A phenylalanine on one strand of a DUF5675 domain-containing protein from Kryptosalinivirus marks the site addressed here. Together with a nearby tyrosine and valine, it forms a greasy patch beneath the second helix of a 91-residue minibinder.

Target sequence: MEQLLLYRTDYLAKGTRGVLFLPSGETVHTIENPWADNEPRVSCIPEGEYVCEPRPYYNGGYDTFHVTGVPNRSLILIHVGNTEKDVRGCIAVGLRKGTLGEYPAVLSSRDAFFDKFYPSVEDLSEFTLEVTSAKKIKPADLEEHISTETRIDI

Starting binder: MVREKLERYLKRLEYYKNNPKKFGMTIAQLAYAITTIDYVETVLNGRADELSKDHIRSVRKTVEYMIKEDPENAKVPKFIVKVLEFLEEIL

Co-folded model of the target and the binder:
């Protein structure tokens, strides 16, 4: 079974940045919602390991994968988008990091999705996605505090 | 010369990214090298306005934490910090 690794580099107040390591050996940049205690349609998903299965993204008009087995979550997709305002708990991909207004962003998202992400997985019946960081998953209130663990105050 | 310095930094970062086992790099170090390459390329391509000094500082602080937690394996993270500090200075 193929494994993809989403390494979150920044838990920011207006978005969560990462790098997604693909089976092709390529990478794409990611943007997700800020951590908000796993609140549906508001929070990025908890760190952990998940099975991903094919699923149409009807609103976008293309096929993708959904992340299954997330506690109390459904319809967590990997799809096209630029900032946390474009996703509701989902994972958006891009070729570059950027900023749009106050929001951390990924750019060239369609190219990242259709030229790198989807081609690397499109023939799979499933894959495993590991979501991790230098630090443990933190409740949203820990973004305001200093701890003895790897800390993300930003 | 800002451009020449960024080009040398980019070349070194790419050397690390393309040879992670040679340098004993962790996956975390690789992720931050890739992130830093993206920042340097953005500036070299005339798109520095797409970057946030505050976001770059946040990344630098996290890499500094990685150095503190694993000082025995800090060659690549120390270089990343050097590049991020330069980016913060010129932005």
């Amino acid at each position: 079974m193929e494994q993809l690794l989403l390494y979150r580099t920044d838990y920011l107040a207006k978005g969560t940045r990462g790098v997604l390591f693909l089976p092709s050996g390529e990478t794409v940049h990611t943007i997700e919602n800020p951590w908000a205690d796993n609140e549906p349609r508001v929070s990025c998903i908890p760190e952990g390991e998940y099975v991903c299965e094919p699923r149409p993204y009807y609103n976008g008009g293309y096929d993708t994968f959904h992340v299954t087995g997330v506690p109390n979550r459904s319809l967590i997709l990997i799809h096209v988008g630029n900032t946390e305002k474009d996703v509701r708990g989902c994972i958006a991909v891009g070729l570059r990091k950027g900023t749009l207004g106050e929001y951390p962003a990924v750019l060239s998202s369609r190219d990242a999705f259709f030229d790198k992400f989807y081609p690397s997985v499109e023939d799979l019946s499933e894959f495993t996605l590991e979501v991790t960081s230098a630090k443990k998953i933190k409740p949203a209130d820990l973004e305001e505090h200093i701890s003895t663990e790897t800390r993300i105050d930003i | 010369m800002v451009r020449e310095k960024l080009e040398r930094y980019l070349k070194r970062l790419e050397y690390y990214k393309n040879n992670p086992k040679k340098f004993g790099m962790t996956i975390a170090q690789l992720a931050y090298a890739i992130t830093t390459i993206d920042y340097v390329e953005t500036v070299l391509n005339g798109r520095a306005d797409e970057l946030s000094k505050d976001h770059i500082r946040s990344v630098r602080k996290t890499v500094e934490y990685m150095i503190k937690e694993d000082p025995e394996n800090a060659k690549v993270p120390k270089f990343i910090v050097k590049v991020l500090e330069f980016l913060e200075e010129i932005l």

All structures and outcomes here are computed, so each verdict reflects a predicted interface and no laboratory measurement. Every round makes substitutions in the parent sequence, the best binder so far, and is judged against it.

Round 1. Binder I34, in helix 2, packs against target V19, F21 and T27. What does I34R do?

Result: The substitution is predicted to be severely damaging, and the model finds no reliable binding arrangement. Arginine probably brings too much length and an unpaired charge into a largely nonpolar contact.

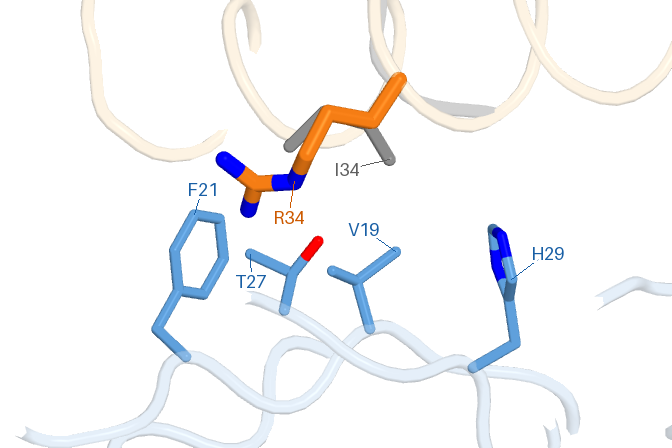
I34R overlaid on the parent pose near V19, F21, T27 and H29, with the old side chain gray, the new one orange and target residues blue. The close-ups each come from a single predicted structure, whose polar contacts are dashed; only those that persist from model to model count as bonds in the text.

Round 2. Binder A31, in helix 2, rests on target Y7, V19 and F21. Loop residue E50 forms a salt bridge with target R96 and hydrogen-bonds through its backbone to target T99. How do A31K and E50G fare together?

Result: The pair is predicted to be tolerated, with no gain, and the parent sequence stays. The binder docks differently, however: K31 meets target T132 and pairs with target E130, while G50 has no lasting contact. This is therefore no evidence that lysine fits the original patch.

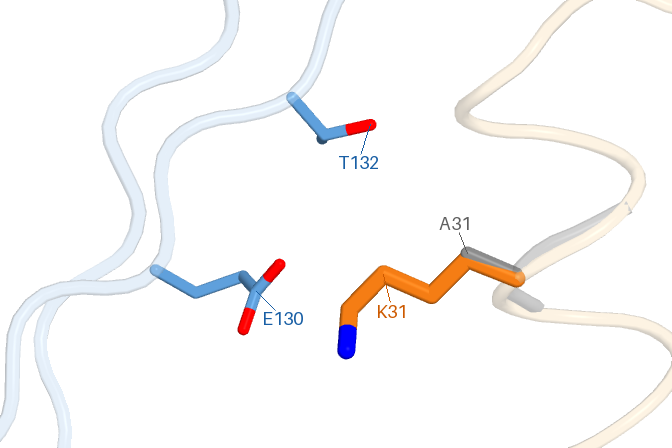
A31K beside target E130 and T132, with the old binder overlaid on the new pose.

Round 3. A31 sits on the same patch, and binder Y65, in helix 3, leans on target K135. What follows from A31W with Y65L?

Result: Heavy damage is predicted, with no dependable pose. Tryptophan may be too bulky for alanine's place, although this round cannot separate the two changes.

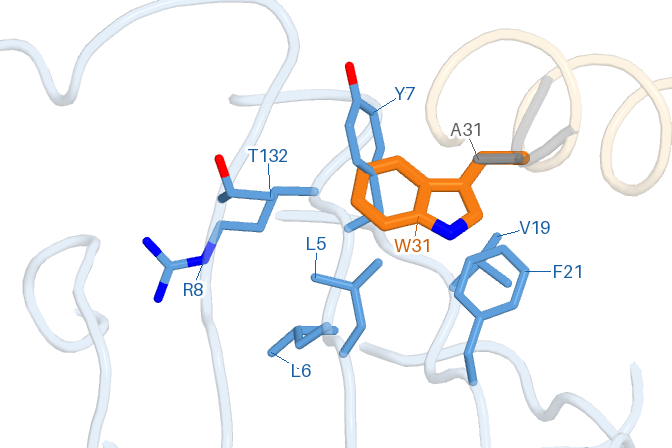
A31W overlaid on the parent pose, near target Y7, V19 and F21.

Round 4. Binder D38, in helix 2, touches target H29, R96 and K97 and hydrogen-bonds to the K97 backbone. S58, in helix 3, grazes target D10 and L12. What is the effect of D38N and S58N?

Result: Together they are predicted to be very damaging, and the complex no longer forms convincingly. Asparagine removes a negative charge beside basic target residues, but either substitution could be responsible.

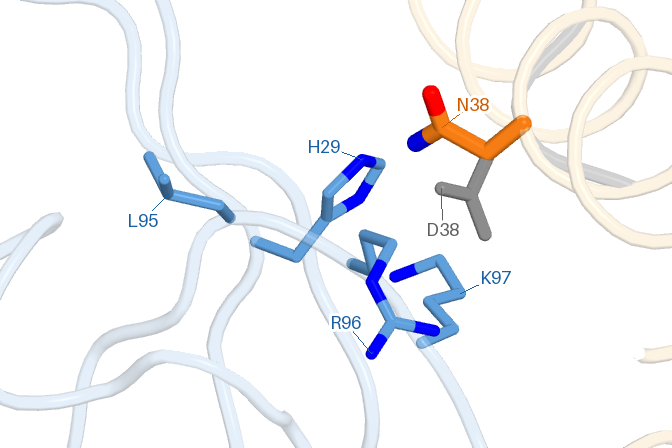
D38N overlaid on the parent pose beside target H29, R96 and K97.

Round 5. Binder L30, in helix 2, packs on target F21. Loop residue R47 lies against the like-charged target R96, and M66, in helix 3, has no steady partner. What happens with L30I, R47L and M66Q?

Result: This combination is predicted to be strongly advantageous and becomes the parent sequence. I30 keeps the F21 contact, L47 only brushes R96, and Q66 reaches target A134. Elsewhere, binder Y39 replaces H55 as the hydrogen-bond partner of target R17, E50 gains target L107, and I27 loses target Y7. The helices may be seated better, but no single substitution can take the credit.

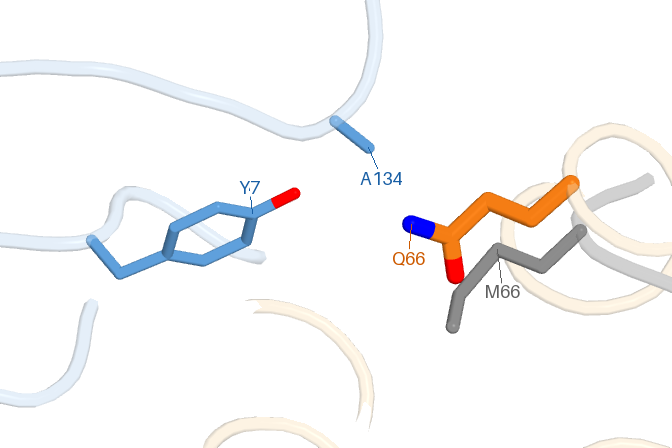
M66Q with target Y7 and A134.

Round 6. In the new parent sequence, D38 packs against target H29 and R96 and still bonds to the K97 backbone. What does D38S do alone?

Result: The prediction is severely damaging, with no trustworthy pose. In this background, aspartate's charge or reach seems to help hold the end of helix 2 in place.

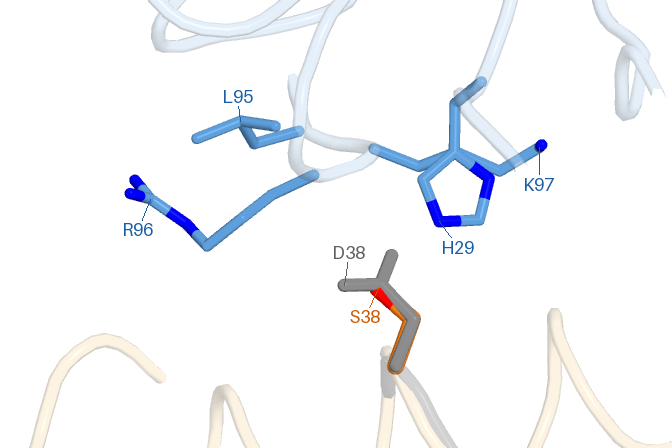
D38S overlaid on the parent pose near target H29, R96 and K97.

Round 7. In helix 2, binder I27 packs on target L5 and F21, while Y32 packs on target Y7 and T9 and hydrogen-bonds to the T9 backbone. How do I27V and Y32F compare?

Result: They are predicted to be damaging, plainly though not drastically. V27 keeps L5 but loses F21, and F32 keeps its packing but has no hydroxyl for the hydrogen bond. Either loss could account for the decline.

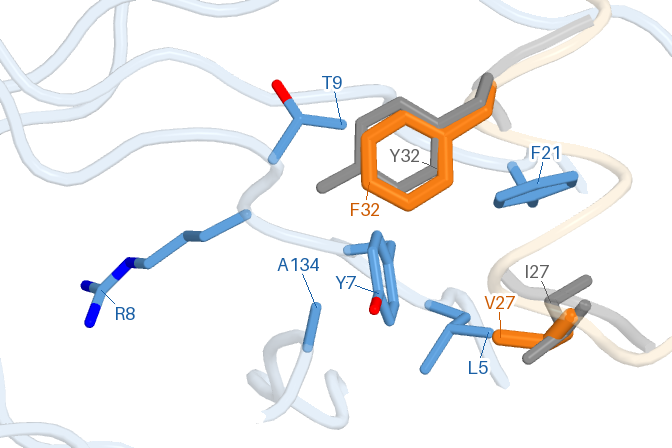
Y32F and I27V with target L5, Y7, T9 and F21.

Round 8. Binder A31 still faces target Y7, V19 and F21. What does A31W do by itself?

Result: Alone, it is predicted to be highly damaging, and no credible pose remains. The helix apparently lies too close to the target here to admit an indole ring, which would also suffice to explain round 3.

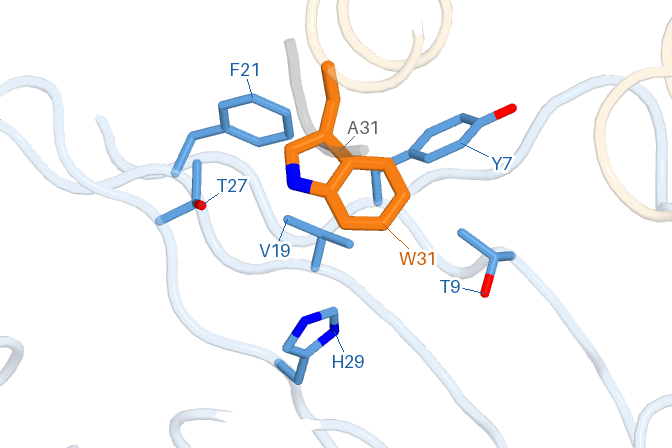
A31W among target residues including Y7, V19 and F21.

Round 9. Binder L47 skims target R96, and K61, in helix 3, packs against target E149 and forms a salt bridge with it. What comes of L47I and K61I?

Result: The pair is predicted to be badly damaging. I47 remains marginal, while I61 trades the salt bridge for packing on target L142 and I146. The lost charge pair may matter, as may the β-branched shape of isoleucine at either position.

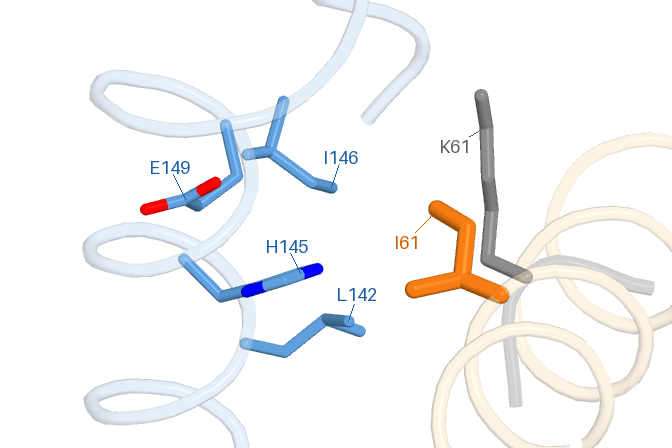
K61I near target L142, H145, I146 and E149.

Round 10. Binder T35, in helix 2, packs against target K97. What is the effect of T35A?

Result: This small deletion of atoms is predicted to be greatly damaging, leaving the binder without a settled pose. Alanine lacks threonine's hydroxyl and branching methyl, and probably leaves a gap against K97.

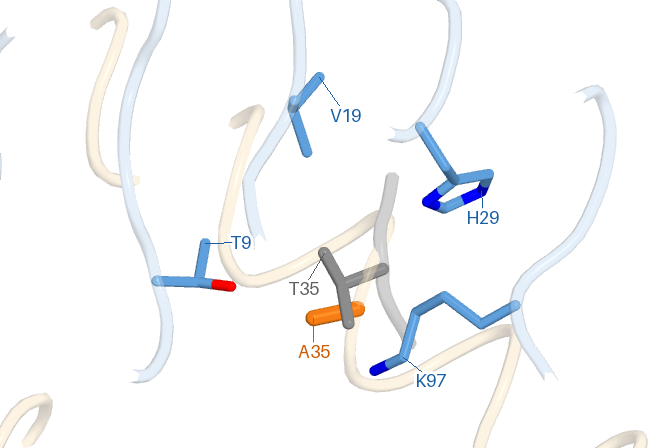
T35A with target T9, V19, H29 and K97.

Round 11. Binder A28, in helix 2, packs on target Y7. Loop residue S52 lightly touches target T99, as R57 in helix 3 does target T150. How do A28V, S52A and R57E fare?

Result: A large, damaging effect is predicted. V28 keeps Y7 and adds target A134, A52 still grazes T99, E57 has no stable contact, and binder V59 gains target D10. These contacts do not explain the size of the loss.

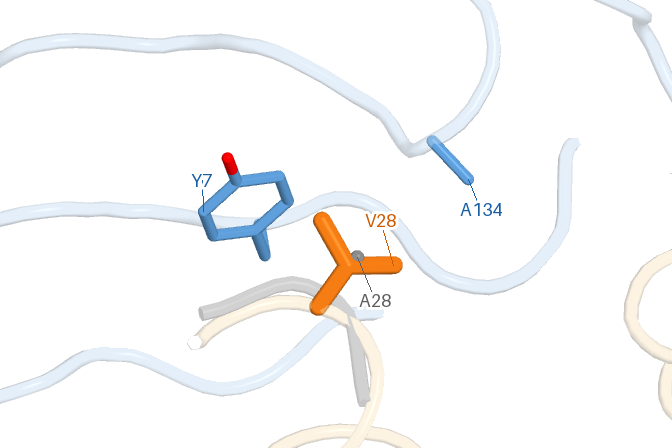
A28V beside target Y7 and A134.

Round 12. Binder Y39, in helix 2, hydrogen-bonds to target R17. E50 pairs with target R96, bonds to T99 and packs on L107, while R57 grazes target T150. What do Y39W, E50K and R57F do?

Result: The three are predicted to be deeply damaging. W39 only brushes target R17 and K97, and F57 finds target H145. K50 keeps the backbone bonds to T99 but loses the salt bridge and L107. Weaker polar pairing with both target arginines is a plausible cause.

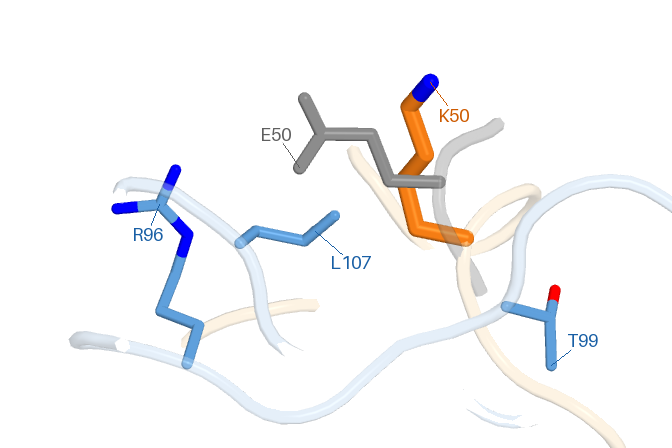
E50K with target R96, T99 and L107.

Round 13. Binder Y32 holds target Y7 and T9, E50 engages target R96, T99 and L107, and V59, in helix 3, just reaches target D10. What happens with Y32Q, E50S and V59Y?

Result: The set is predicted to be very damaging, and the binder shifts. Q32 merely grazes Y7, S50 grazes target L12, and Y59 packs on target A134, which binder Q66 loses. Removing an aromatic anchor and a charged one together probably lets the binder slide.

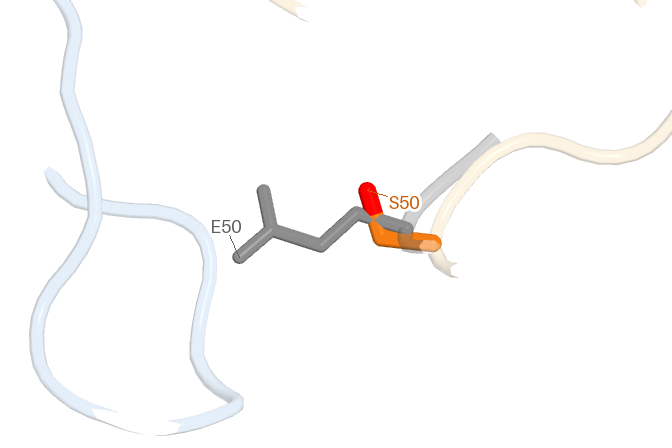
E50S with the old binder overlaid on the new pose, where no target residue is near enough to draw.

Round 14. Binder L47 has only a glancing contact with target R96. What does L47R, a return to the starting residue, do?

Result: It is predicted to be clearly advantageous and enters the parent sequence. R47 packs against R96 despite their like charges. Arginines can stack their flat guanidinium groups, and the added contact may outweigh the repulsion. The gain in round 5 therefore seems to come from L30I, M66Q or both.

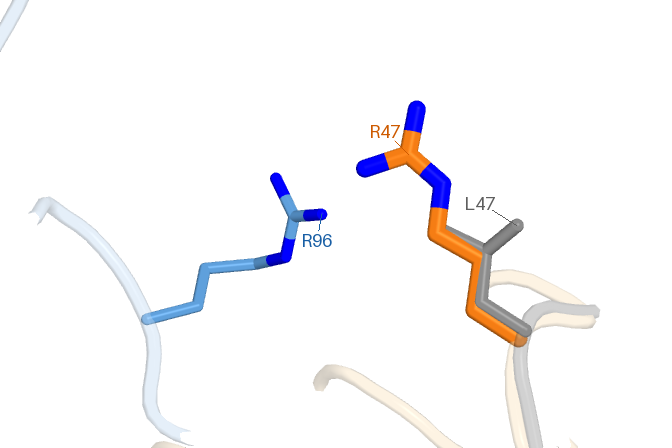
L47R beside target R96.

Round 15. Binder Y39 hydrogen-bonds to target R17, and R47 lies against target R96. What follows from Y39I with R47Y?

Result: Severe damage is predicted, and the model cannot place the binder with confidence. Isoleucine cannot make tyrosine's hydrogen bond, and tyrosine may suit the loop less well than arginine, but their shares are unknown.

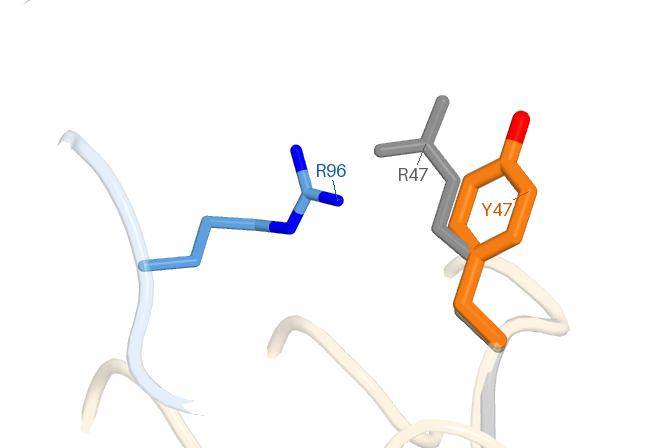
R47Y overlaid on the parent pose next to target R96.

Round 16. Binder D38 touches target H29 and R96 and bonds to the K97 backbone, while S58 skims target L12. How do D38S and S58V fare together?

Result: The pair is predicted to be plainly advantageous, and both are carried forward. S38 keeps the K97 backbone bond, V58 packs on L12, and binder V59 settles against target D10. Since D38S alone was damaging in round 6, context matters. The new nonpolar contact at 58, the restored R47 or both may make aspartate dispensable.

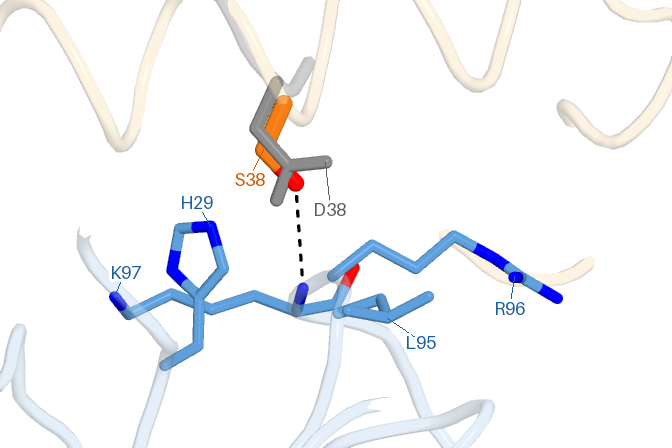
D38S with target H29, L95, R96 and K97.

Round 17. In this parent sequence, binder K61 makes only slight contact with target E149. What does K61L do?

Result: The substitution is predicted to be tolerated, changing little, and is not kept. L61 packs on target H145, perhaps exchanging one minor contact for another. Unlike in round 9, there is no salt bridge to lose.

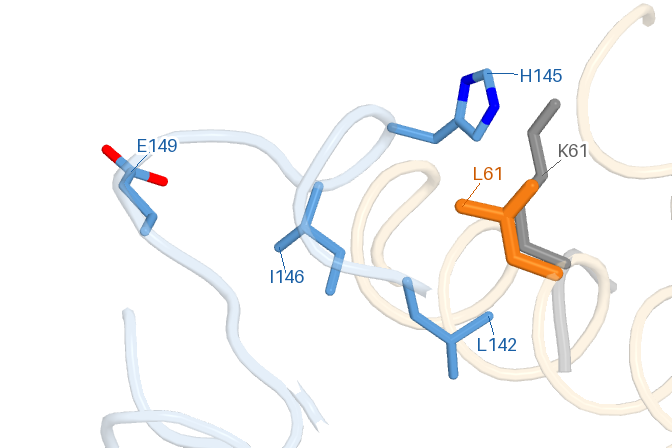
K61L near target L142, H145, I146 and E149.

The best design is the one from round 16, which differs from the start by L30I, D38S, S58V and M66Q. Its modelled interface is confident and is predicted to be far better than the original.

Final binder: MVREKLERYLKRLEYYKNNPKKFGMTIAQIAYAITTISYVETVLNGRADELSKDHIRVVRKTVEYQIKEDPENAKVPKFIVKVLEFLEEIL

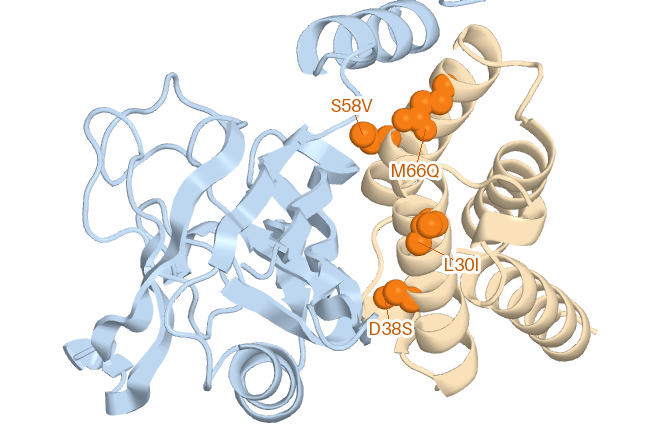
The final complex, with the target pale blue, the binder pale orange and side chains that differ from the start as orange spheres.

The predictions favor a closely fitted helix 2 across target L5, Y7, V19 and F21, with isoleucines at binder positions 27, 30 and 34 and alanines at 28 and 31. They disfavor tryptophan at 31, arginine at 34 and trimming T35, which packs on and finally hydrogen-bonds to target K97.

Around this core, they favor tyrosines at 32 and 39 for hydrogen bonds to the target's T9 backbone and R17, glutamate at 50 for target R96 and T99, and arginine over leucine at 47. The evidence for 32, 39 and 50 comes only from combined substitutions. Serine at 38 is favored only in the company of R47 and V58.

On helix 3, the preferred design places H55 and V58 against target L12, Y65 against target H145, and Q66 in a hydrogen bond with target Y7, while position 61 accepts lysine or leucine. Adding nonpolar contacts there at the expense of established polar pairs is not predicted to help.